User: The target is an acyl carrier protein from Kordia.

Target sequence: MNNNQNLLKEKIAKVLTEVLSRNVQPNELTNEVDLINEIGLNSLQFLEFILEVENEFDIEIDVGNLDLRYFKKYMYLEKFISECIAEK

Starting binder: MEERLERMKEIYEEFKNGNADAADILEVLRELLKEIMDEPSAERIYEKLEEFYKNGYEEILEEALEGLIKKIENQ

Predicted complex (target, then binder):
């Protein structure tokens, strides 16, 4: 894993901690983890997560390009966010 | 407070029965969001909700309303 990916995971864990009001460590974000059922994002927290990611990375997420299945497997979500960051 | 929550549950039931449209639910969601966060934050989430709805995730309105009602009840 490169240094850039580790920083991304750390910031995503920070956002999840804020949204869920519980500690989410970066090591919980394995490539296969389900953010909905295992980490535990409900629909409101999902929306909060999107907004806080936009804020944290100073990006705009186009929901038309966001597939909700990306939240079922962390590696897909991380890749999507990484692509959004690269495109700004 | 409790009266606002009951009104919101009524509108939610009307939406499920087909007696309310998306604009009615969006207004309820906007009001509920202001109950749990500052107004600028509520507006940002409201805008994202509308964006998801327009992009075809129509279930987001019902799901968000359900989650907000439960969050307020647990306060």
């Amino acid at each position: 894993m490169n240094n850039n990916q580790n920083l991304l995971k750390e910031k995503i864990a920070k956002v999840l901690t804020e949204v869920l009001s519980r500690n989410v460590q970066p090591n919980e974000l394995t490539n296969e983890v389900d953010l909905i059922n295992e980490i535990g994002l409900n629909s409101l927290q999902f929306l909060e997560f999107i907004l806080e990611v936009e804020n944290e990375f100073d990006i705009e997420i186009d929901v038309g390009n966001l597939d909700l299945r990306y939240f079922k497997k962390y590696m897909y979500l991380e890749k999507f966010i990484s692509e959004c960051i690269a495109e700004k | 407070m409790e009266e606002r929550l009951e009104r919101m549950k009524e509108i939610y039931e009307e939406f499920k029965n087909g007696n309310a449209d998306a604009a009615d639910i969006l207004e309820v969601l906007r009001e509920l969001l202001k109950e749990i966060m500052d107004e600028p934050s509520a507006e940002r989430i409201y805008e994202k909700l509308e964006e998801f709805y327009k992009n075809g995730y129509e279930e987001i309105l019902e799901e968000a309303l359900e989650g907000l009602i439960k969050k307020i009840e647990n306060q």

Advisor: All structures and effects on binding here are computed predictions, not measurements.

User: Does Ile45→Leu in the binder leave predicted binding intact?

Advisor: Yes, essentially untouched. From helix 3, either side chain rests against the target's Leu47 and Leu51, so this greasy patch seems to accept both shapes. The starting design remains the reference.

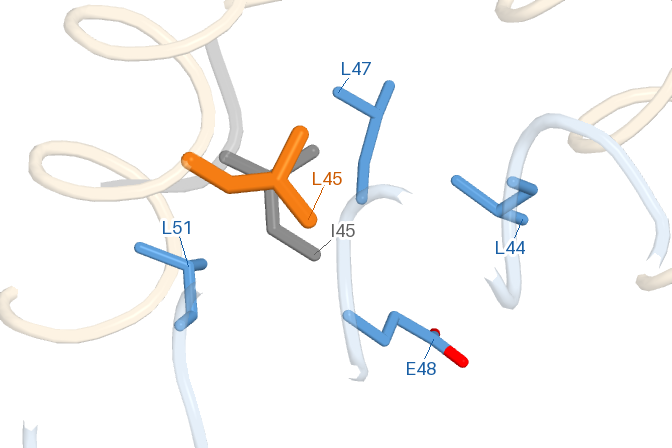
Ile45→Leu, with the old side chain gray, the new one orange, and target residues, including Leu47 and Leu51, blue. Each close-up shows one of several predicted models, with close polar atoms joined by dashes; the text goes by what most predictions agree on, which may be fewer bonds.

User: Quick sanity check on Arg44→Trp with Phe52→Trp: gain, loss, or wash?

Advisor: A large predicted loss. In the reference, Arg44 lies against the target's Leu51, and Phe52 nestles among its Phe46, Leu47, Val63 and Leu66. The mutant has no reliable docked arrangement. Tryptophan may be too bulky, but neither change can be singled out.

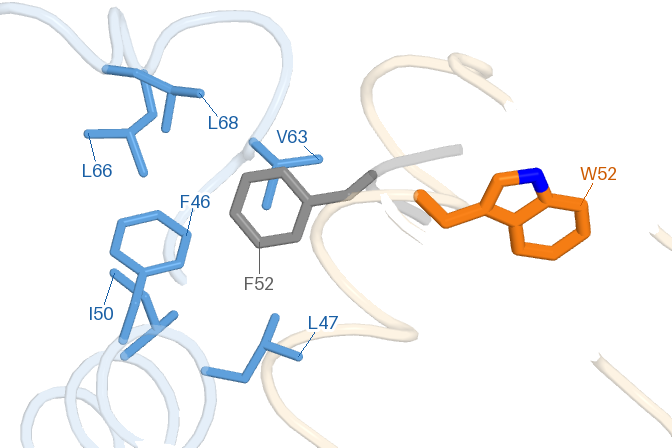
Phe52→Trp, overlaid on the reference pose near target Phe46, Leu47, Val63 and Leu66.

User: What happens to affinity when Met37→Phe and Ser41→Tyr are introduced?

Advisor: Predicted affinity rises, and this mutant becomes the reference. Met37, in a loop, only grazes the target's Glu48, whereas phenylalanine lies against both Leu44 and Glu48. Ser41, in helix 3, has no lasting contact, while tyrosine reaches the target's Leu51 and hydrogen-bonds to its Glu52. Together the rings appear to widen the interface.

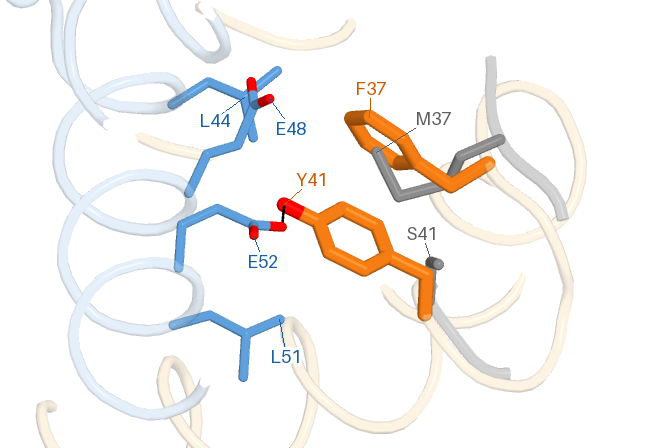
Met37→Phe and Ser41→Tyr beside target Leu44, Glu48, Leu51 and Glu52.

User: Does Phe37→Ala leave binding intact?

Advisor: No, it impairs predicted binding. Alanine gives up the ring's contacts with the target's Leu44 and Glu48, which suggests that covering them matters. Phe37 stays.

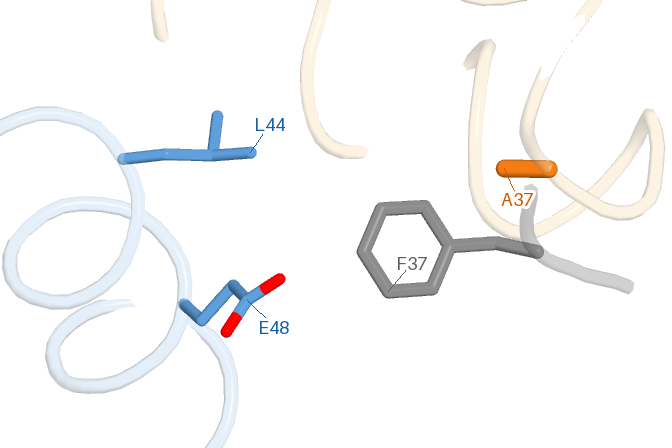
Phe37→Ala beside target Leu44 and Glu48.

User: Gain, loss, or wash for Lys71→Leu?

Advisor: A predicted wash. Lys71, in helix 4, merely brushes the target's Leu44, and leucine finds no consistent partner, so little seems to be at stake. The reference keeps lysine.

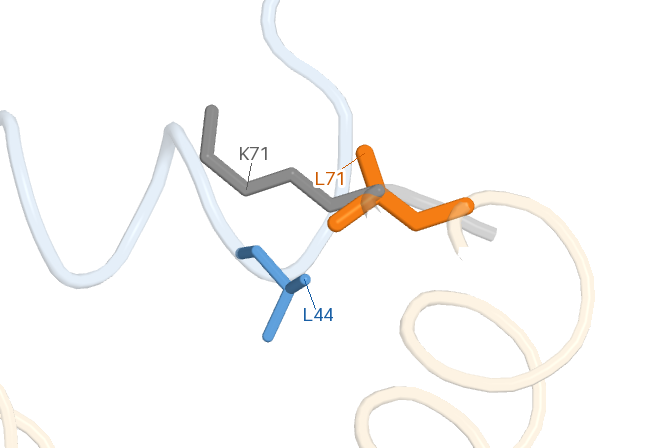
Lys71→Leu near target Leu44.

User: What happens to affinity with Gly67→Ile?

Advisor: Computed affinity rises, making this the reference. Glycine, in helix 4, hardly reaches the target's Leu44, while isoleucine fits against Asn42, Ser43 and Leu44, probably filling empty space. Elsewhere, the binder's Glu51 gains a hydrogen bond to the backbone of target Val63.

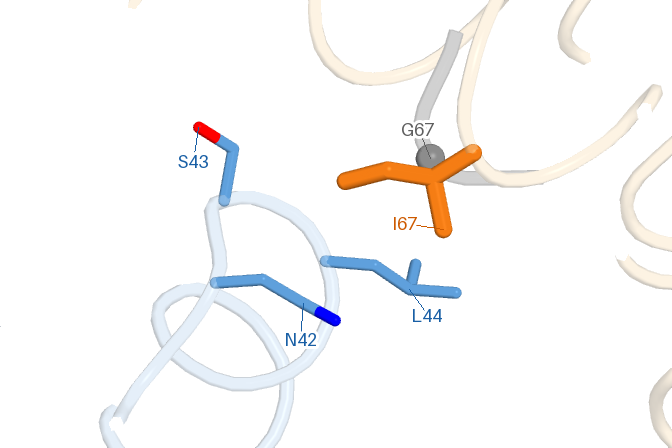
Gly67→Ile beside target Asn42, Ser43 and Leu44.

User: Does combining Phe37→Met, Lys48→Arg and Leu49→Met leave binding intact?

Advisor: No, predicted binding suffers badly, and the mutant is dropped. Met37 loses the target's Leu44 and only skims Glu48. Arg48, in helix 3, preserves the salt bridge to target Glu54 but sheds lysine's contacts with Leu47, Ile50 and Leu51. Met49 still meets Leu47, while the binder's Glu51 loses its backbone hydrogen bond. Reduced hydrophobic contact is a plausible cause, though the changes cannot be separated.

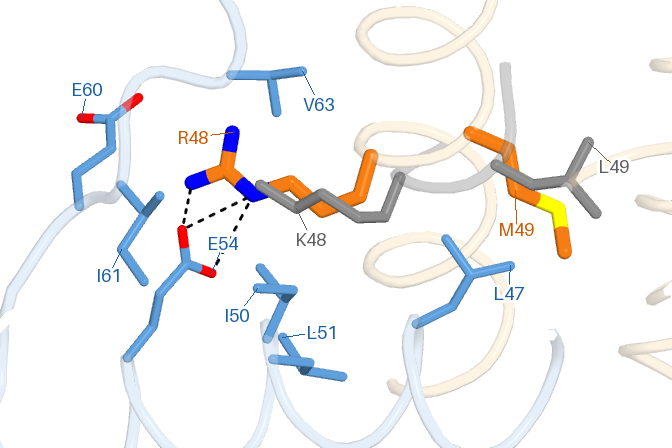
Lys48→Arg and Leu49→Met near target Leu47, Ile50, Leu51 and Glu54.

User: Quick check on Leu68→Arg: gain, loss, or wash?

Advisor: A large predicted loss, so Leu68 stays in helix 4. Arginine still touches the target's Leu44, but the binder's Phe37, Ile67 and Lys71 all lose contact with it, even as Ala64 gains one. A long, charged side chain probably disturbs this hydrophobic cluster.

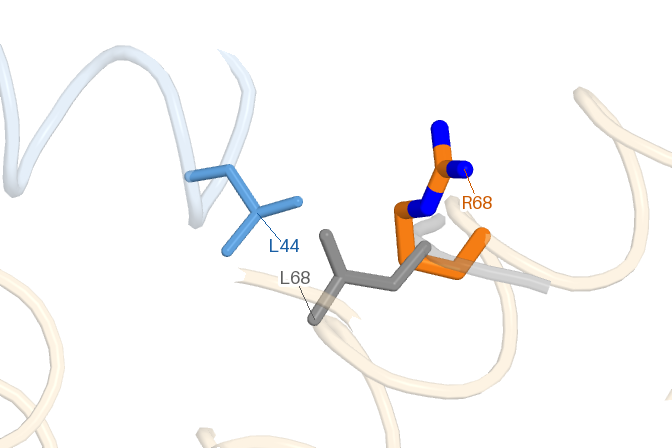
Leu68→Arg beside target Leu44.

User: What happens to affinity when Ile45→Leu is paired with Lys71→Trp?

Advisor: Predicted affinity holds steady, as does the reference. Leu45 keeps the target's Leu47 and trades Leu51 for Glu48. Trp71 gives up the contact lysine now has with target Leu44, and the binder's Tyr41 no longer leans on Glu52. These small shifts appear either cheap or offsetting.

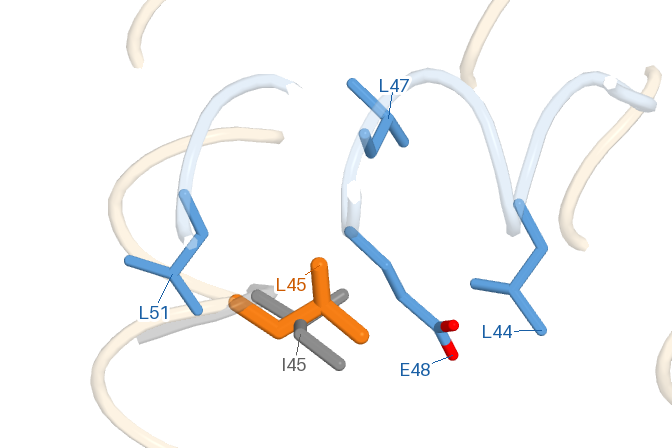
Ile45→Leu near target Leu47, Glu48 and Leu51.

User: Does Arg44→Pro with Ile45→Ala leave binding intact?

Advisor: No, it severely impairs predicted binding, leaving no dependable pose, and neither change is kept. Proline could distort helix 3, and alanine offers less than isoleucine to cover the target's Leu47 and Leu51. Either or both could be responsible.

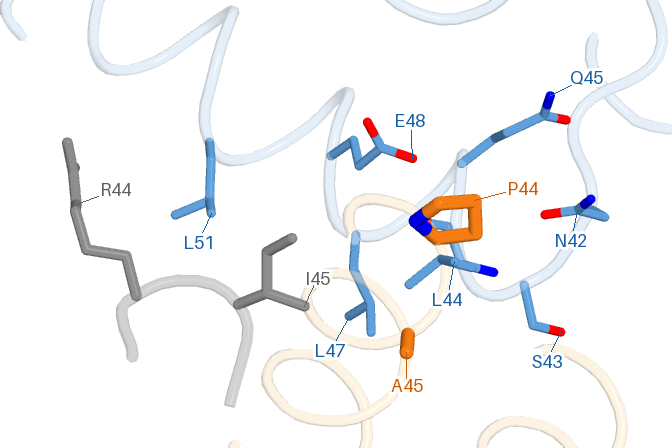
Arg44→Pro and Ile45→Ala, overlaid on the reference pose near target Leu47 and Leu51.

User: Is Tyr41→Leu a gain, loss, or wash?

Advisor: A predicted loss. Tyrosine both touches and hydrogen-bonds to the target's Glu52, whereas leucine just grazes Leu51. The position seems to reward reach and a polar tip, so Tyr41 stays.

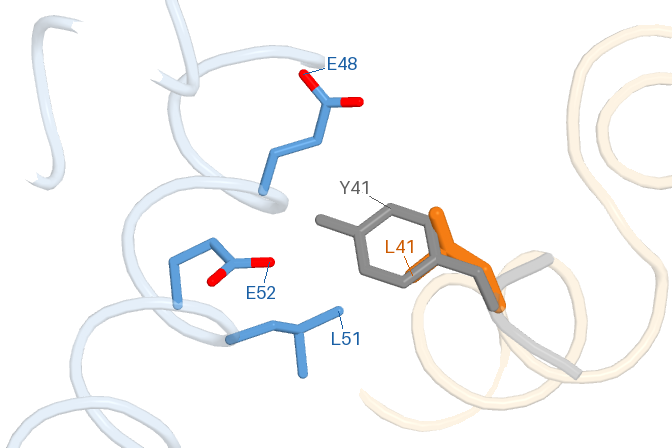
Tyr41→Leu near target Glu48, Leu51 and Glu52.

User: What happens to affinity when Phe37→Trp and Glu63→Val are introduced?

Advisor: Predicted affinity falls sharply, and the reference stands. Trp37 retains the target's Leu44 and Glu48. Val63, in the binder's helix 4, touches target Ser43 but cannot make glutamate's hydrogen bond to it. The binder's Tyr41 also shifts its packing from Glu52 to Glu48. The missing bond or the bulkier ring could explain the drop.

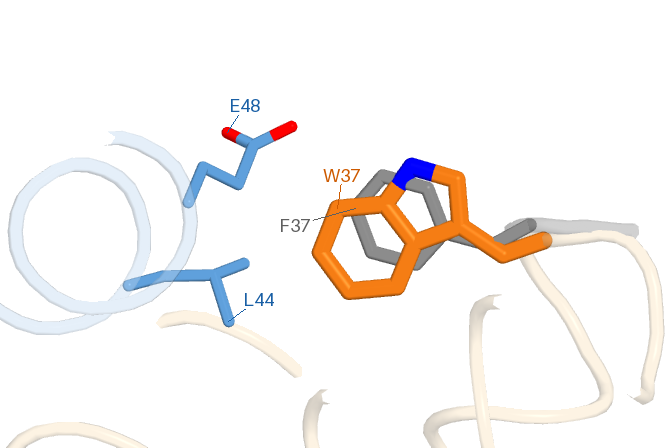
Phe37→Trp beside target Leu44 and Glu48.

User: Do Phe37→Tyr, Leu49→Ile and Glu51→Lys together leave binding intact?

Advisor: Yes, they improve predicted binding, and the mutant becomes the reference. Tyr37 keeps the target's Leu44 and Glu48 and adds a hydrogen bond to Glu48. Ile49 touches Leu47, as leucine does. Lys51, in helix 3, stays against target Val63, losing the backbone hydrogen bond but removing a negative charge near target Asp62. The new bond and reduced repulsion may both help, though neither is tested alone.

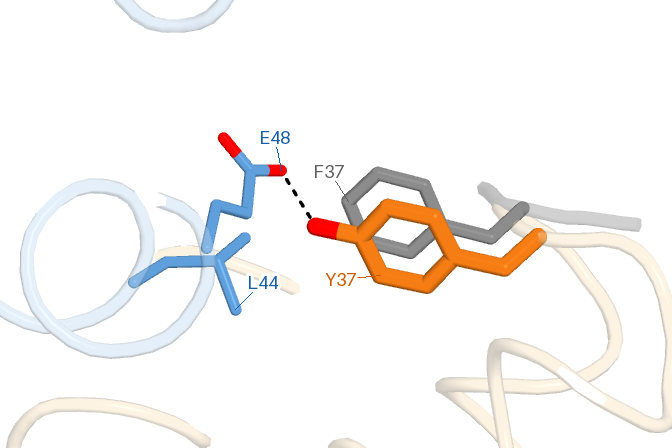
Phe37→Tyr beside target Leu44 and Glu48.

User: Sanity check on Tyr41→Met with Ile45→Leu: gain, loss, or wash?

Advisor: A predicted loss, so neither is carried forward. Met41 keeps the target's Leu51 but loses Glu52, hydrogen bond included. Leu45 has the same partners as isoleucine, while the binder's Leu68 slips off target Leu44. Since Ile45→Leu is neutral in the starting design, losing tyrosine is the likelier cause.

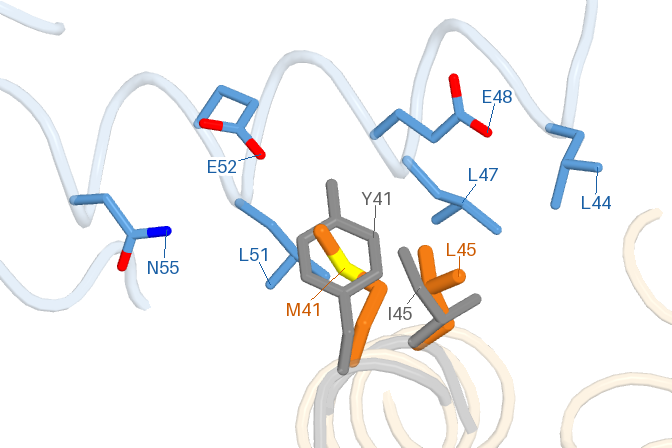
Tyr41→Met and Ile45→Leu near target Leu47, Glu48, Leu51 and Glu52.

User: What happens to affinity with Asn55→His and Lys70→Glu?

Advisor: Computed affinity falls steeply, with no trustworthy pose, and the reference is unchanged. Asn55, in helix 3, only brushes the target's Val63 and Gly64, and Lys70, in helix 4, has no regular partner. Those contacts do not explain the result.

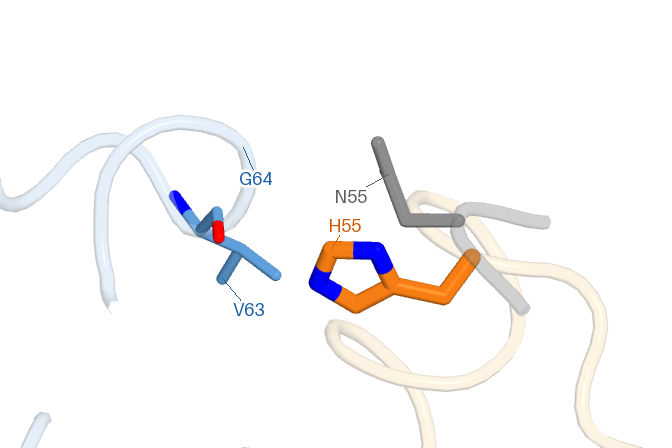
Asn55→His, overlaid on the reference pose near target Val63 and Gly64.

User: Does Tyr57→Phe leave binding intact?

Advisor: Yes, predicted binding is essentially untouched. Either ring in this loop rests on the target's Leu68, so the hydroxyl seems dispensable. The reference keeps tyrosine.

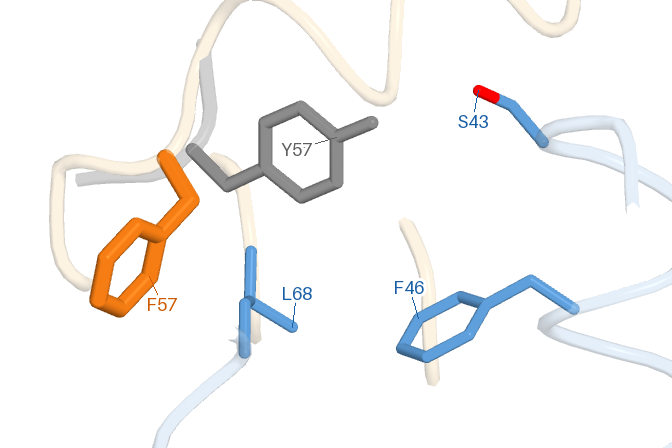
Tyr57→Phe near target Phe46 and Leu68.

User: And Phe52→Tyr: gain, loss, or wash?

Advisor: A large predicted loss, so Phe52 stays. It occupies a pocket formed by the target's Phe46, Leu47, Ile50, Val63, Leu66 and Leu68. Tyrosine loses Ile50 and Leu66, and the binder's Ile60 comes away from Leu47. This oily pocket probably accommodates a hydroxyl poorly.

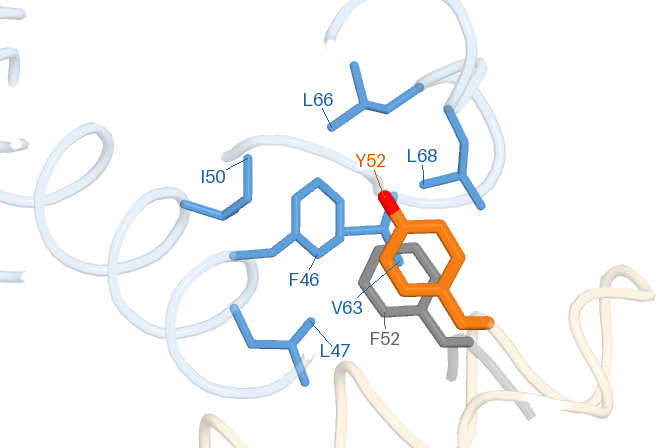
Phe52→Tyr among target Phe46, Leu47, Ile50, Val63, Leu66 and Leu68.

User: Which design is best overall?

Advisor: The one carrying Met37→Tyr, Ser41→Tyr, Leu49→Ile, Glu51→Lys and Gly67→Ile. It is predicted to bind far better than the starting design, with a confidently modelled interface.

Final binder: MEERLERMKEIYEEFKNGNADAADILEVLRELLKEIYDEPYAERIYEKIEKFYKNGYEEILEEALEILIKKIENQ

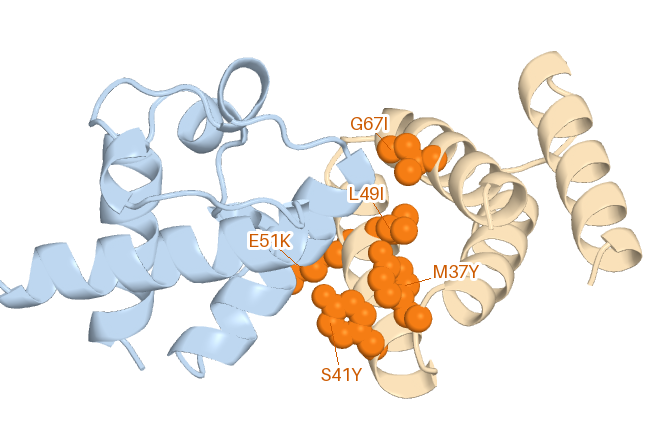
The final complex, with the target pale blue, the binder pale orange, and side chains differing from the start as orange spheres.

User: What does this target want from a binder?

Advisor: The predictions favor a hydrophobic core with polar partners around it. Binder Phe52 fills the pocket, Ile45, Ile49 and Ile60 cover target Leu47, and Ile67 and Leu68 gather around target Leu44. Binder position 37 suits phenylalanine or tyrosine, and 41 suits tyrosine, with the hydroxyls reaching target Glu48 and Glu52, respectively.

The best design also pairs binder Lys48 with target Glu54, Glu63 with Ser43, and Arg44 with Leu51 and Asn55, and avoids an acid near target Asp62, although these features are never tested singly. Binder position 45 tolerates leucine, 57 accepts phenylalanine, and 71 appears permissive.

The predictions argue against tyrosine at binder position 52, arginine at 68, alanine at 37 and aliphatic replacements at 41. Proline within helix 3 and tryptophan in the pocket also look risky, though both appear only alongside other changes.